Biochemist: Our target is nitrogen regulatory protein P-II: MKKIEAIIKPFKLDEVKEALQEVGLQGITVTEAKGFGRQKGHAELYRGAEYIVDFLPKVKIEIVIGDDLVERAIDAIRRAAQTGRIGDGKIFVSNIEEAIRIRTGESGLDAI

The starting design is an 87-residue minibinder: GRLSLEELARRYPSVAELVRAVRAMARAREERGLPPLTEEEILIFLDDNGSDLYMEAYRMGVKAAEIRRDLARELYRLVREEARRRQ

Co-folded model of the target and the binder:
């Protein structure tokens, strides 16, 4: 059982949500974030007139899934989120030792 | 449904900041003798840097696809008109 965290450009949120729904995922959590990293003003796009930003708004999508869906989910997110430009974001995959549904006390795959 | 710049600014707090940024970039390019911003360049700028706008829209149930091109077009028209008036 894995958690997938995807940091993406916000304008791609709906495309990523739709792609994950097509994989059969329903439990999607979205968090607003600010990112600082390699993305700086696109001087070549603006030819010497840079727009420089310290922190850029991003969206974090979190899902928890069975191991058998991980590759499909990663592919769906990557294809939906990519623009080919700097700042397309990253996908992190981590193990989940335990998931518990608060309403019922169900655990593991039954909780997601 | 095409949205005017006035309607976008009324609905979305971040539009004013984006207007200022695009106007500043357009002016800086003109002063440096560089080619004017294109509508596509403005759209890319919005997609990469206008993220507060898209989050504002999402909180209201509006998809980025519903507003991003209208805003890019309106900003393009604004900066082209301002450049024309300076001639």
């Amino acid at each position: 059982m894995k958690k997938i965290e995807a940091i993406i450009k916000p304008f791609k949120l709906d495309e990523v949500k739709e792609a994950l729904q097509e994989v059969g995922l329903q439990g999607i959590t979205v968090t607003e974030a600010k990112g600082f990293g390699r993305q700086k003003g696109h001087a070549e796009l603006y030819r010497g007139a840079e727009y420089i930003v310290d922190f850029l708004p991003k969206v974090k999508i979190e899902i928890v899934i069975g191991d058998d869906l991980v590759e499909r989910a990663i592919d769906a997110i990557r294809r939906a989120a990519q623009t080919g430009r700097i700042g397309d974001g990253k996908i992190f995959v981590s193990n989940i030792e335990e998931a518990i549904r608060i309403r019922t006390g169900e655990s593991g795959l039954d909780a997601i | 449904g095409r949205l005017s710049l006035e309607e976008l600014a009324r609905r979305y707090p971040s539009v004013a900041e984006l207007v200022r940024a695009v106007r500043a970039m357009a002016r800086a390019r003109e002063e440096r003798g560089l080619p004017p911003l294109t509508e596509e360049e403005i759209l890319i700028f919005l997609d990469d840097n206008g993220s507060d706008l898209y989050m504002e829209a999402y909180r209201m149930g509006v998809k980025a696809a519903e507003i991003r091109r209208d805003l890019a077009r309106e900003l393009y028209r604004l900066v082209r008109e301002e450049a024309r008036r300076r001639q």

Where do they meet?

Structural biologist: The binder's third helix runs past target Pro10 and Phe11, pairing its Asp48 with target Lys9 and Arg85, and its Asp52 with target Lys34. Its second helix meets the target around Tyr46 and Tyr51. These structures and all binding outcomes are predictions, with no measurements behind them.

Biochemist: What does p.Asn49Val do in the third helix?

Structural biologist: It is predicted to boost binding greatly. Asparagine touches target Tyr51, while valine also reaches Tyr46 and Leu56, a hydrophobic patch that probably prefers a nonpolar partner. This mutant becomes the parent sequence, on which swaps are made and judged.

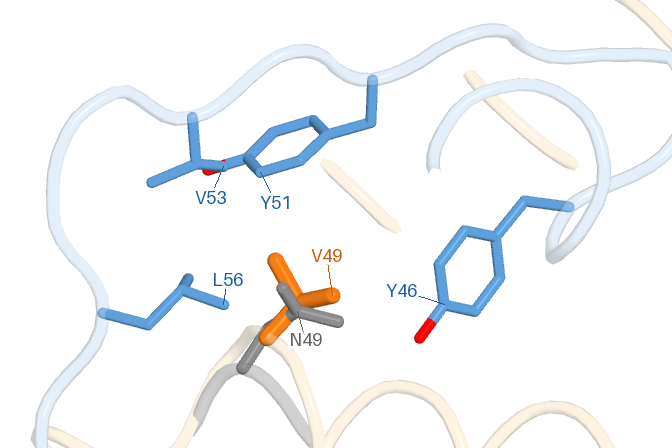
Binder p.Asn49Val is shown with the old side chain gray, the new one orange, and target Tyr46, Tyr51 and Leu56 blue. These views use one predicted model apiece and draw its polar contacts as dashes; a bond that most other predictions lack is treated as absent in the text.

Biochemist: And p.Tyr54Phe, further along that helix?

Structural biologist: Predicted binding diminishes sharply. The ring keeps target Phe11 and adds Pro10, but the binder shifts position. The hydroxyl may matter, though no contact shows why.

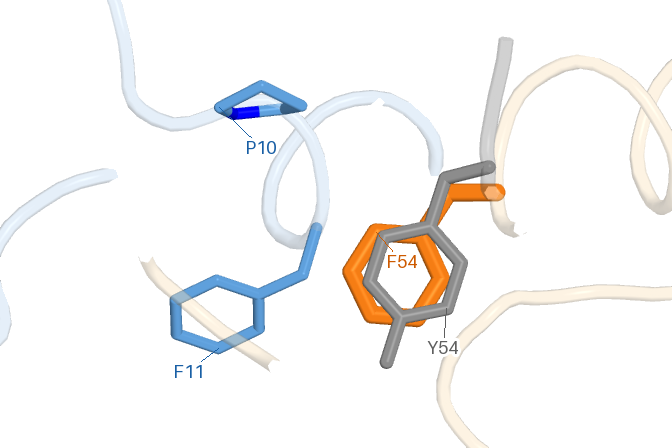
Binder p.Tyr54Phe appears beside target Pro10 and Phe11.

Biochemist: What about the same swap a turn later, p.Tyr58Phe?

Structural biologist: It is predicted to diminish binding greatly. The ring still meets target Leu13 but loses its packing and hydrogen bond with Pro10. The hydroxyl probably anchors it to that residue's backbone.

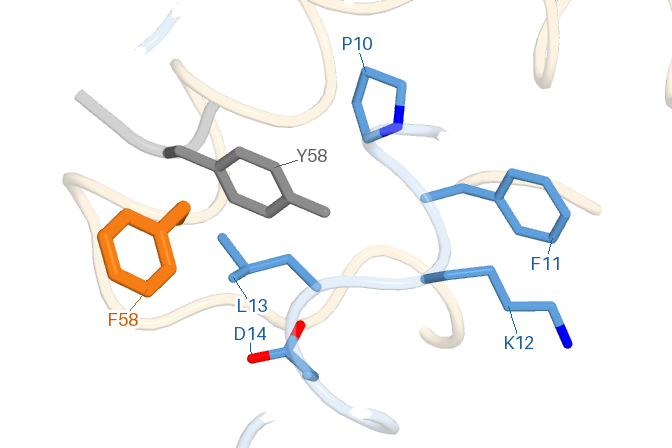
Binder p.Tyr58Phe is drawn with target Pro10, Leu13 and Asp14.

Biochemist: How does p.Asp48Ile fare in that helix?

Structural biologist: Computed binding is greatly diminished, and the binder cannot be placed reliably. Isoleucine cannot replace aspartate's salt bridges to target Lys9 and Arg85, a likely cause.

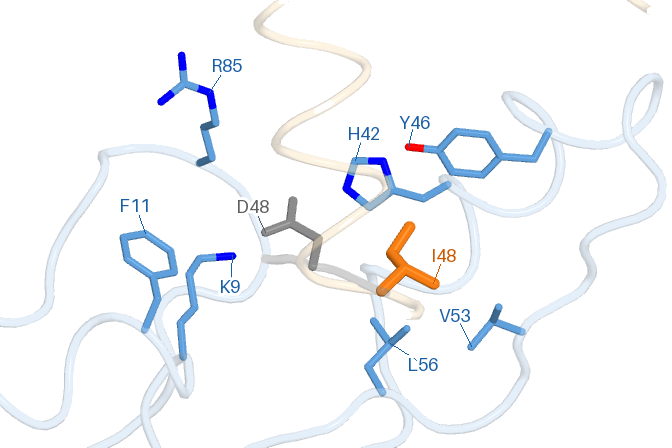
Target Lys9, His42 and Arg85 accompany binder p.Asp48Ile.

Biochemist: And p.Leu34Arg, in the loop after the second helix?

Structural biologist: That is expected to diminish binding severely, leaving the pose uncertain. Leucine only grazes target Arg47 and Gly48; a new positive charge might repel Arg47.

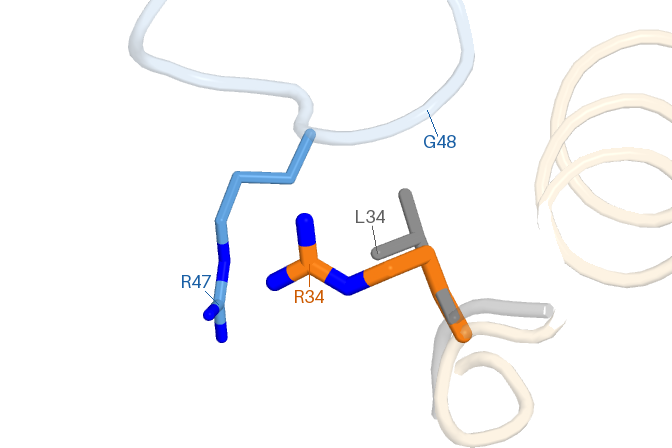
The p.Leu34Arg mutant is laid onto the parent's pose near target Arg47 and Gly48.

Biochemist: Back in the third helix, what about p.Met55Phe?

Structural biologist: Modelled binding diminishes steeply. Methionine lies against target Pro10, Glu32 and Val59. Phenylalanine loses Pro10, and the salt bridges from binder Asp48 to target Arg85 and binder Asp52 to target Lys34 disappear. A rigid ring may fit less well than a flexible chain.

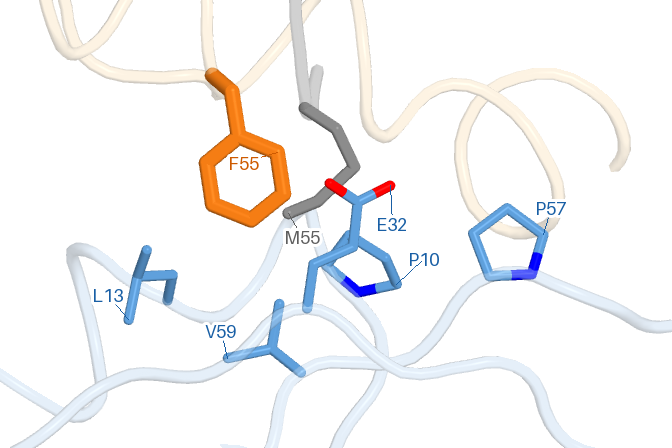
Binder p.Met55Phe appears with target Pro10, Glu32 and Val59.

Biochemist: What happens with p.Ala64Tyr in the fourth helix?

Structural biologist: It is predicted to diminish binding greatly, and no dependable pose emerges. Alanine rests against target Phe11, where tyrosine may be too bulky.

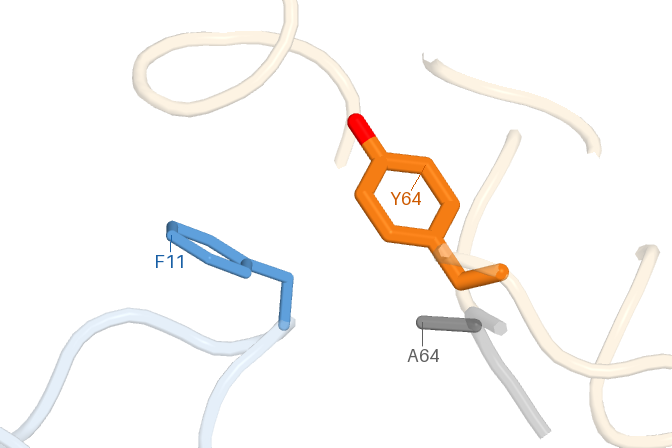
Binder p.Ala64Tyr is shown beside target Phe11.

Biochemist: And p.Lys63His in the preceding loop?

Structural biologist: Predicted binding is much diminished, with the placement unresolved. Lysine lies against target Asp14, and shorter, mostly neutral histidine probably suits that acidic surface less.

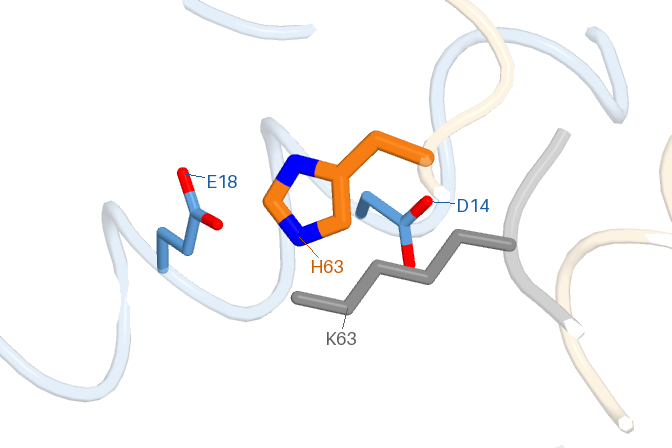
Target Asp14 and Glu18 are drawn with binder p.Lys63His.

Biochemist: What does p.Ala24Ile do in the second helix?

Structural biologist: It strongly diminishes computed binding. Alanine just brushes target Ala49, so a branched replacement might crowd the site, but there is no trustworthy pose to confirm that.

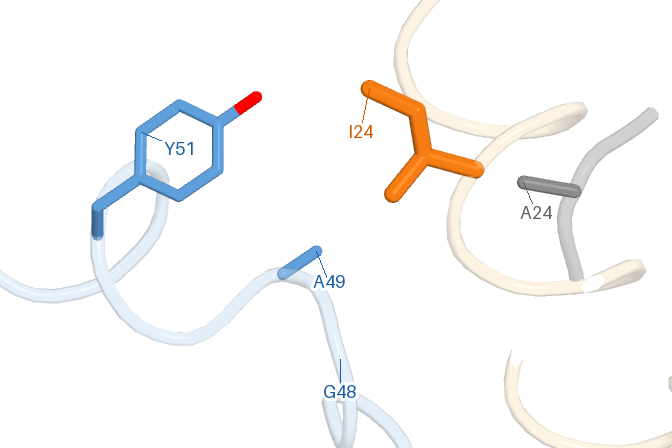
Binder p.Ala24Ile appears near target Gly48, Ala49 and Tyr51.

Biochemist: How about a larger ring, p.Tyr54Trp?

Structural biologist: Binding is predicted to diminish greatly. Tryptophan keeps target Phe11 and adds Pro10, but binder Asp52 loses target Lys34 and Pro57, and binder Met55 loses target Val59. The extra bulk seems to disturb its neighbors.

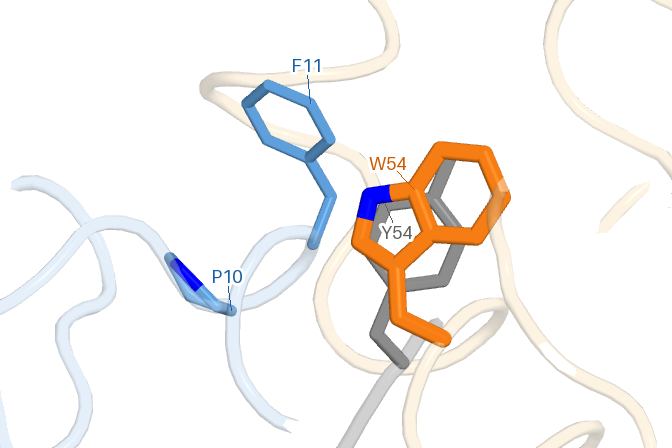
Binder p.Tyr54Trp is drawn with target Pro10 and Phe11.

Biochemist: And p.Lys63Tyr in the loop?

Structural biologist: This mutant has sharply diminished predicted binding. Tyrosine trades lysine's contact with target Asp14 for packing and a hydrogen bond with Glu18, while binder Asp52 loses its salt bridge. Both replacements here suggest that the positive charge matters.

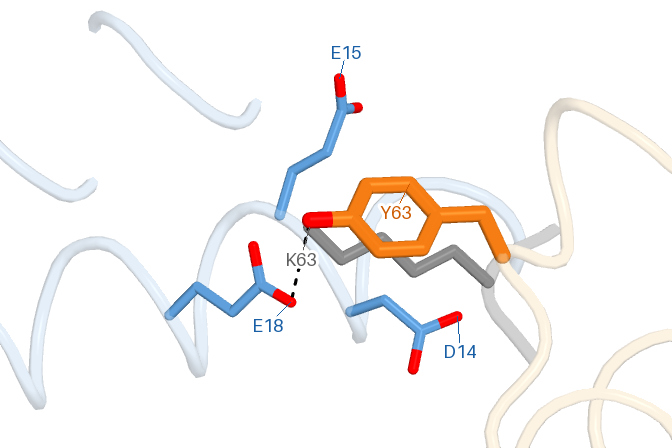
For p.Lys63Tyr, the old binder is laid onto the new pose beside target Asp14 and Glu18.

Biochemist: What about p.Ile44Lys, early in the third helix?

Structural biologist: It is expected to diminish binding greatly. Either side chain touches target Arg85, but lysine brings a like charge, plausibly causing repulsion. Binder Tyr58 also loses its hold on target Pro10.

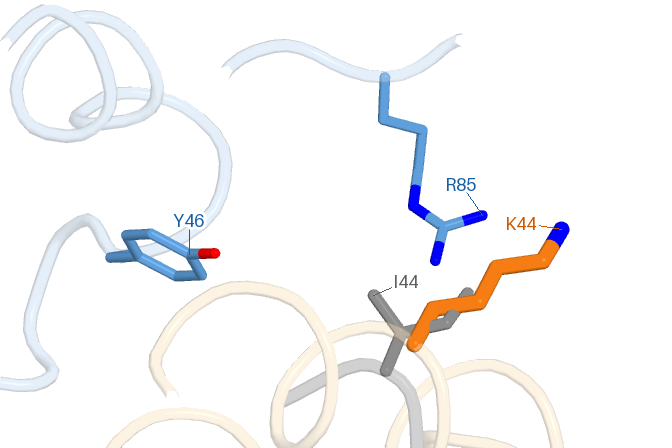
Binder p.Ile44Lys is shown with target Tyr46 and Arg85.

Biochemist: And p.Ser51Gly, midway along that helix?

Structural biologist: It is predicted to boost binding. Serine sits against target Pro10 and Pro57, which glycine hardly reaches. Elsewhere, binder Met25 gains target Leu45, binder Arg32 forms a salt bridge with target Glu44, and binder Arg29 leaves the like-charged target Arg47. Removing the side chain may let the binder settle better. This mutant, retaining Val49, becomes the parent sequence.

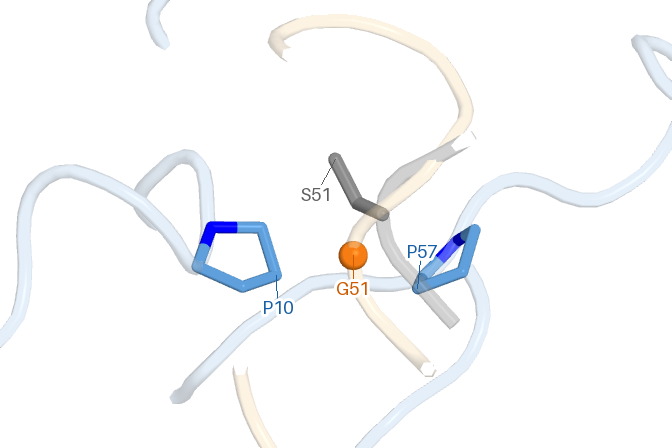
Binder p.Ser51Gly appears beside target Pro10 and Pro57.

Biochemist: What does p.Arg20Lys do in the second helix?

Structural biologist: Predicted binding is essentially unchanged, so the parent sequence stays. Arginine only skims target Tyr51 and lysine has no consistent partner, suggesting a peripheral position.

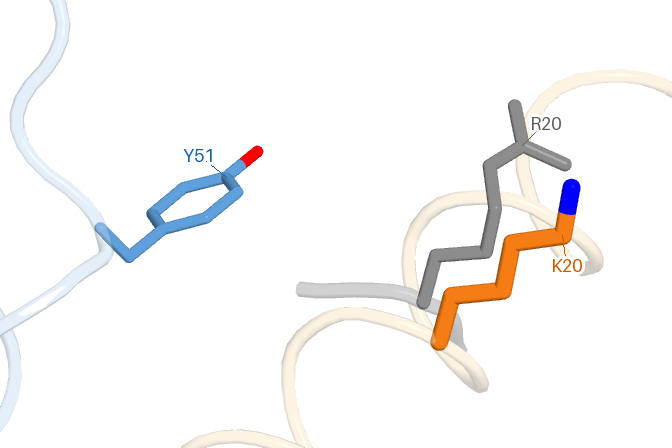
Binder p.Arg20Lys is drawn with target Tyr51.

Biochemist: How does p.Tyr54Gln fare?

Structural biologist: It greatly diminishes modelled binding, and the pose becomes uncertain. Glutamine lacks the ring that meets target Phe11. Since phenylalanine and tryptophan also fare poorly, tyrosine's particular combination of size and polarity seems important.

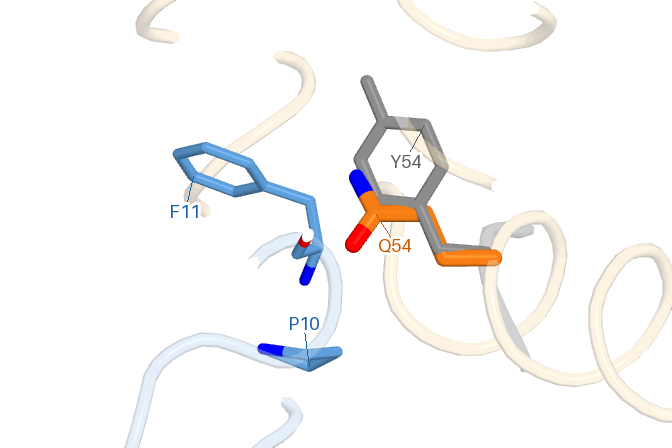
Target Pro10 and Phe11 accompany binder p.Tyr54Gln.

Biochemist: What if p.Tyr58Phe is made on this parent sequence?

Structural biologist: Computed binding stays about level, and the swap is not kept. The ring retains target Leu13 and loses Asp14. In this parent, tyrosine already lacks the hydrogen bond to target Pro10, which may explain why its hydroxyl is now dispensable.

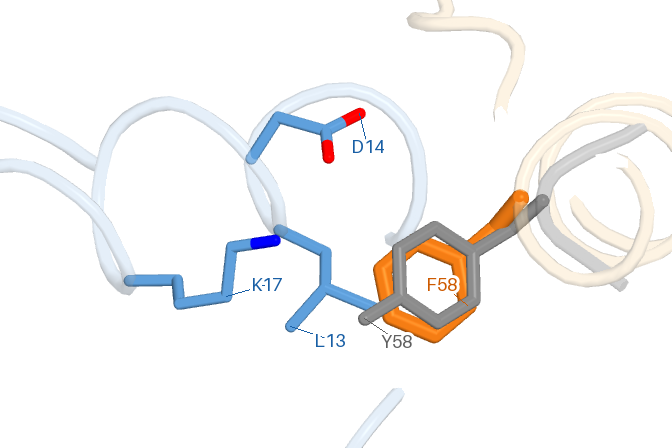
Binder p.Tyr58Phe appears with target Leu13, Asp14 and Lys17.

Biochemist: And p.Ala64Leu in the fourth helix?

Structural biologist: Little change in binding is predicted, so alanine stays. Leucine keeps target Phe11 and adds packing and a backbone hydrogen bond to Asp14, but binder Asp48 loses its bridge to target Arg85 and binder Val49 loses target Leu56. Gains and losses may cancel.

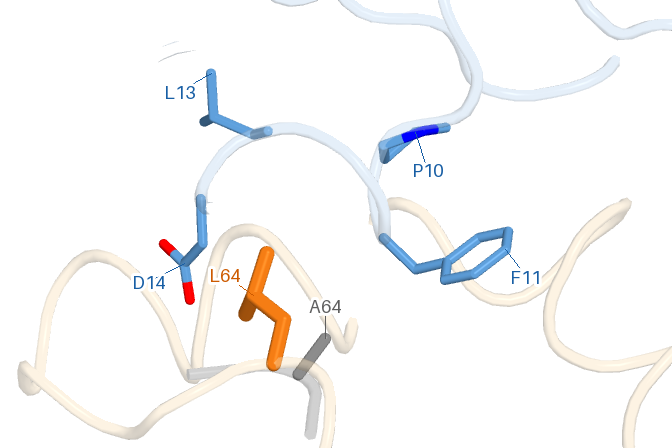
Binder p.Ala64Leu is shown near target Phe11 and Asp14.

Biochemist: Which design comes out best overall?

Structural biologist: The one carrying p.Asn49Val + p.Ser51Gly, together predicted to boost binding greatly over the start, with a confidently modelled interface: GRLSLEELARRYPSVAELVRAVRAMARAREERGLPPLTEEEILIFLDDVGGDLYMEAYRMGVKAAEIRRDLARELYRLVREEARRRQ

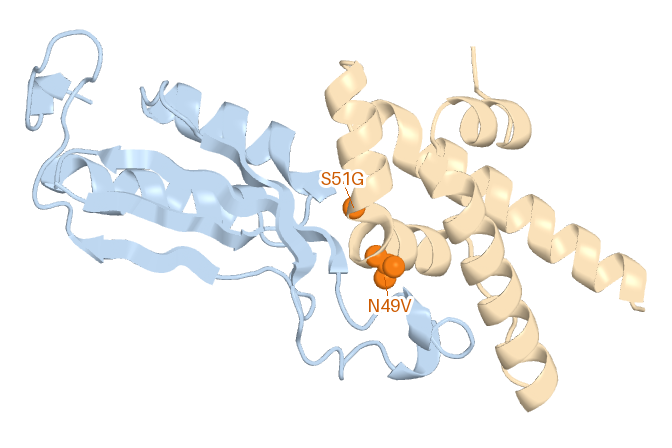
The whole complex shows the target pale blue and the binder pale orange, with p.Asn49Val + p.Ser51Gly as orange spheres.

Biochemist: So what does this target want from a binder?

Structural biologist: The predictions favor a closely fitted third helix combining nonpolar packing with complementary charges. Binder position 49 suits a compact hydrophobic residue, whose final target partners are Tyr46, Ile52 and Leu56, and position 51 suits glycine. They favor keeping binder Tyr54 against target Phe11, flexible Met55 against target Pro10 and Val59, and a ring at 58 against target Leu13, with its hydroxyl wherever that reaches the target backbone.

For charge, they favor binder Asp48 facing target Lys9 and Arg85, and binder Lys63 facing target Asp14 and Glu18. The bridge from binder Asp52 to target Lys34 also looks worth keeping, though no swap tests it directly. They disfavor positive charges at binder positions 34 and 44, near target arginines, as well as extra bulk at 24 and aromatic rings at 55 or 64.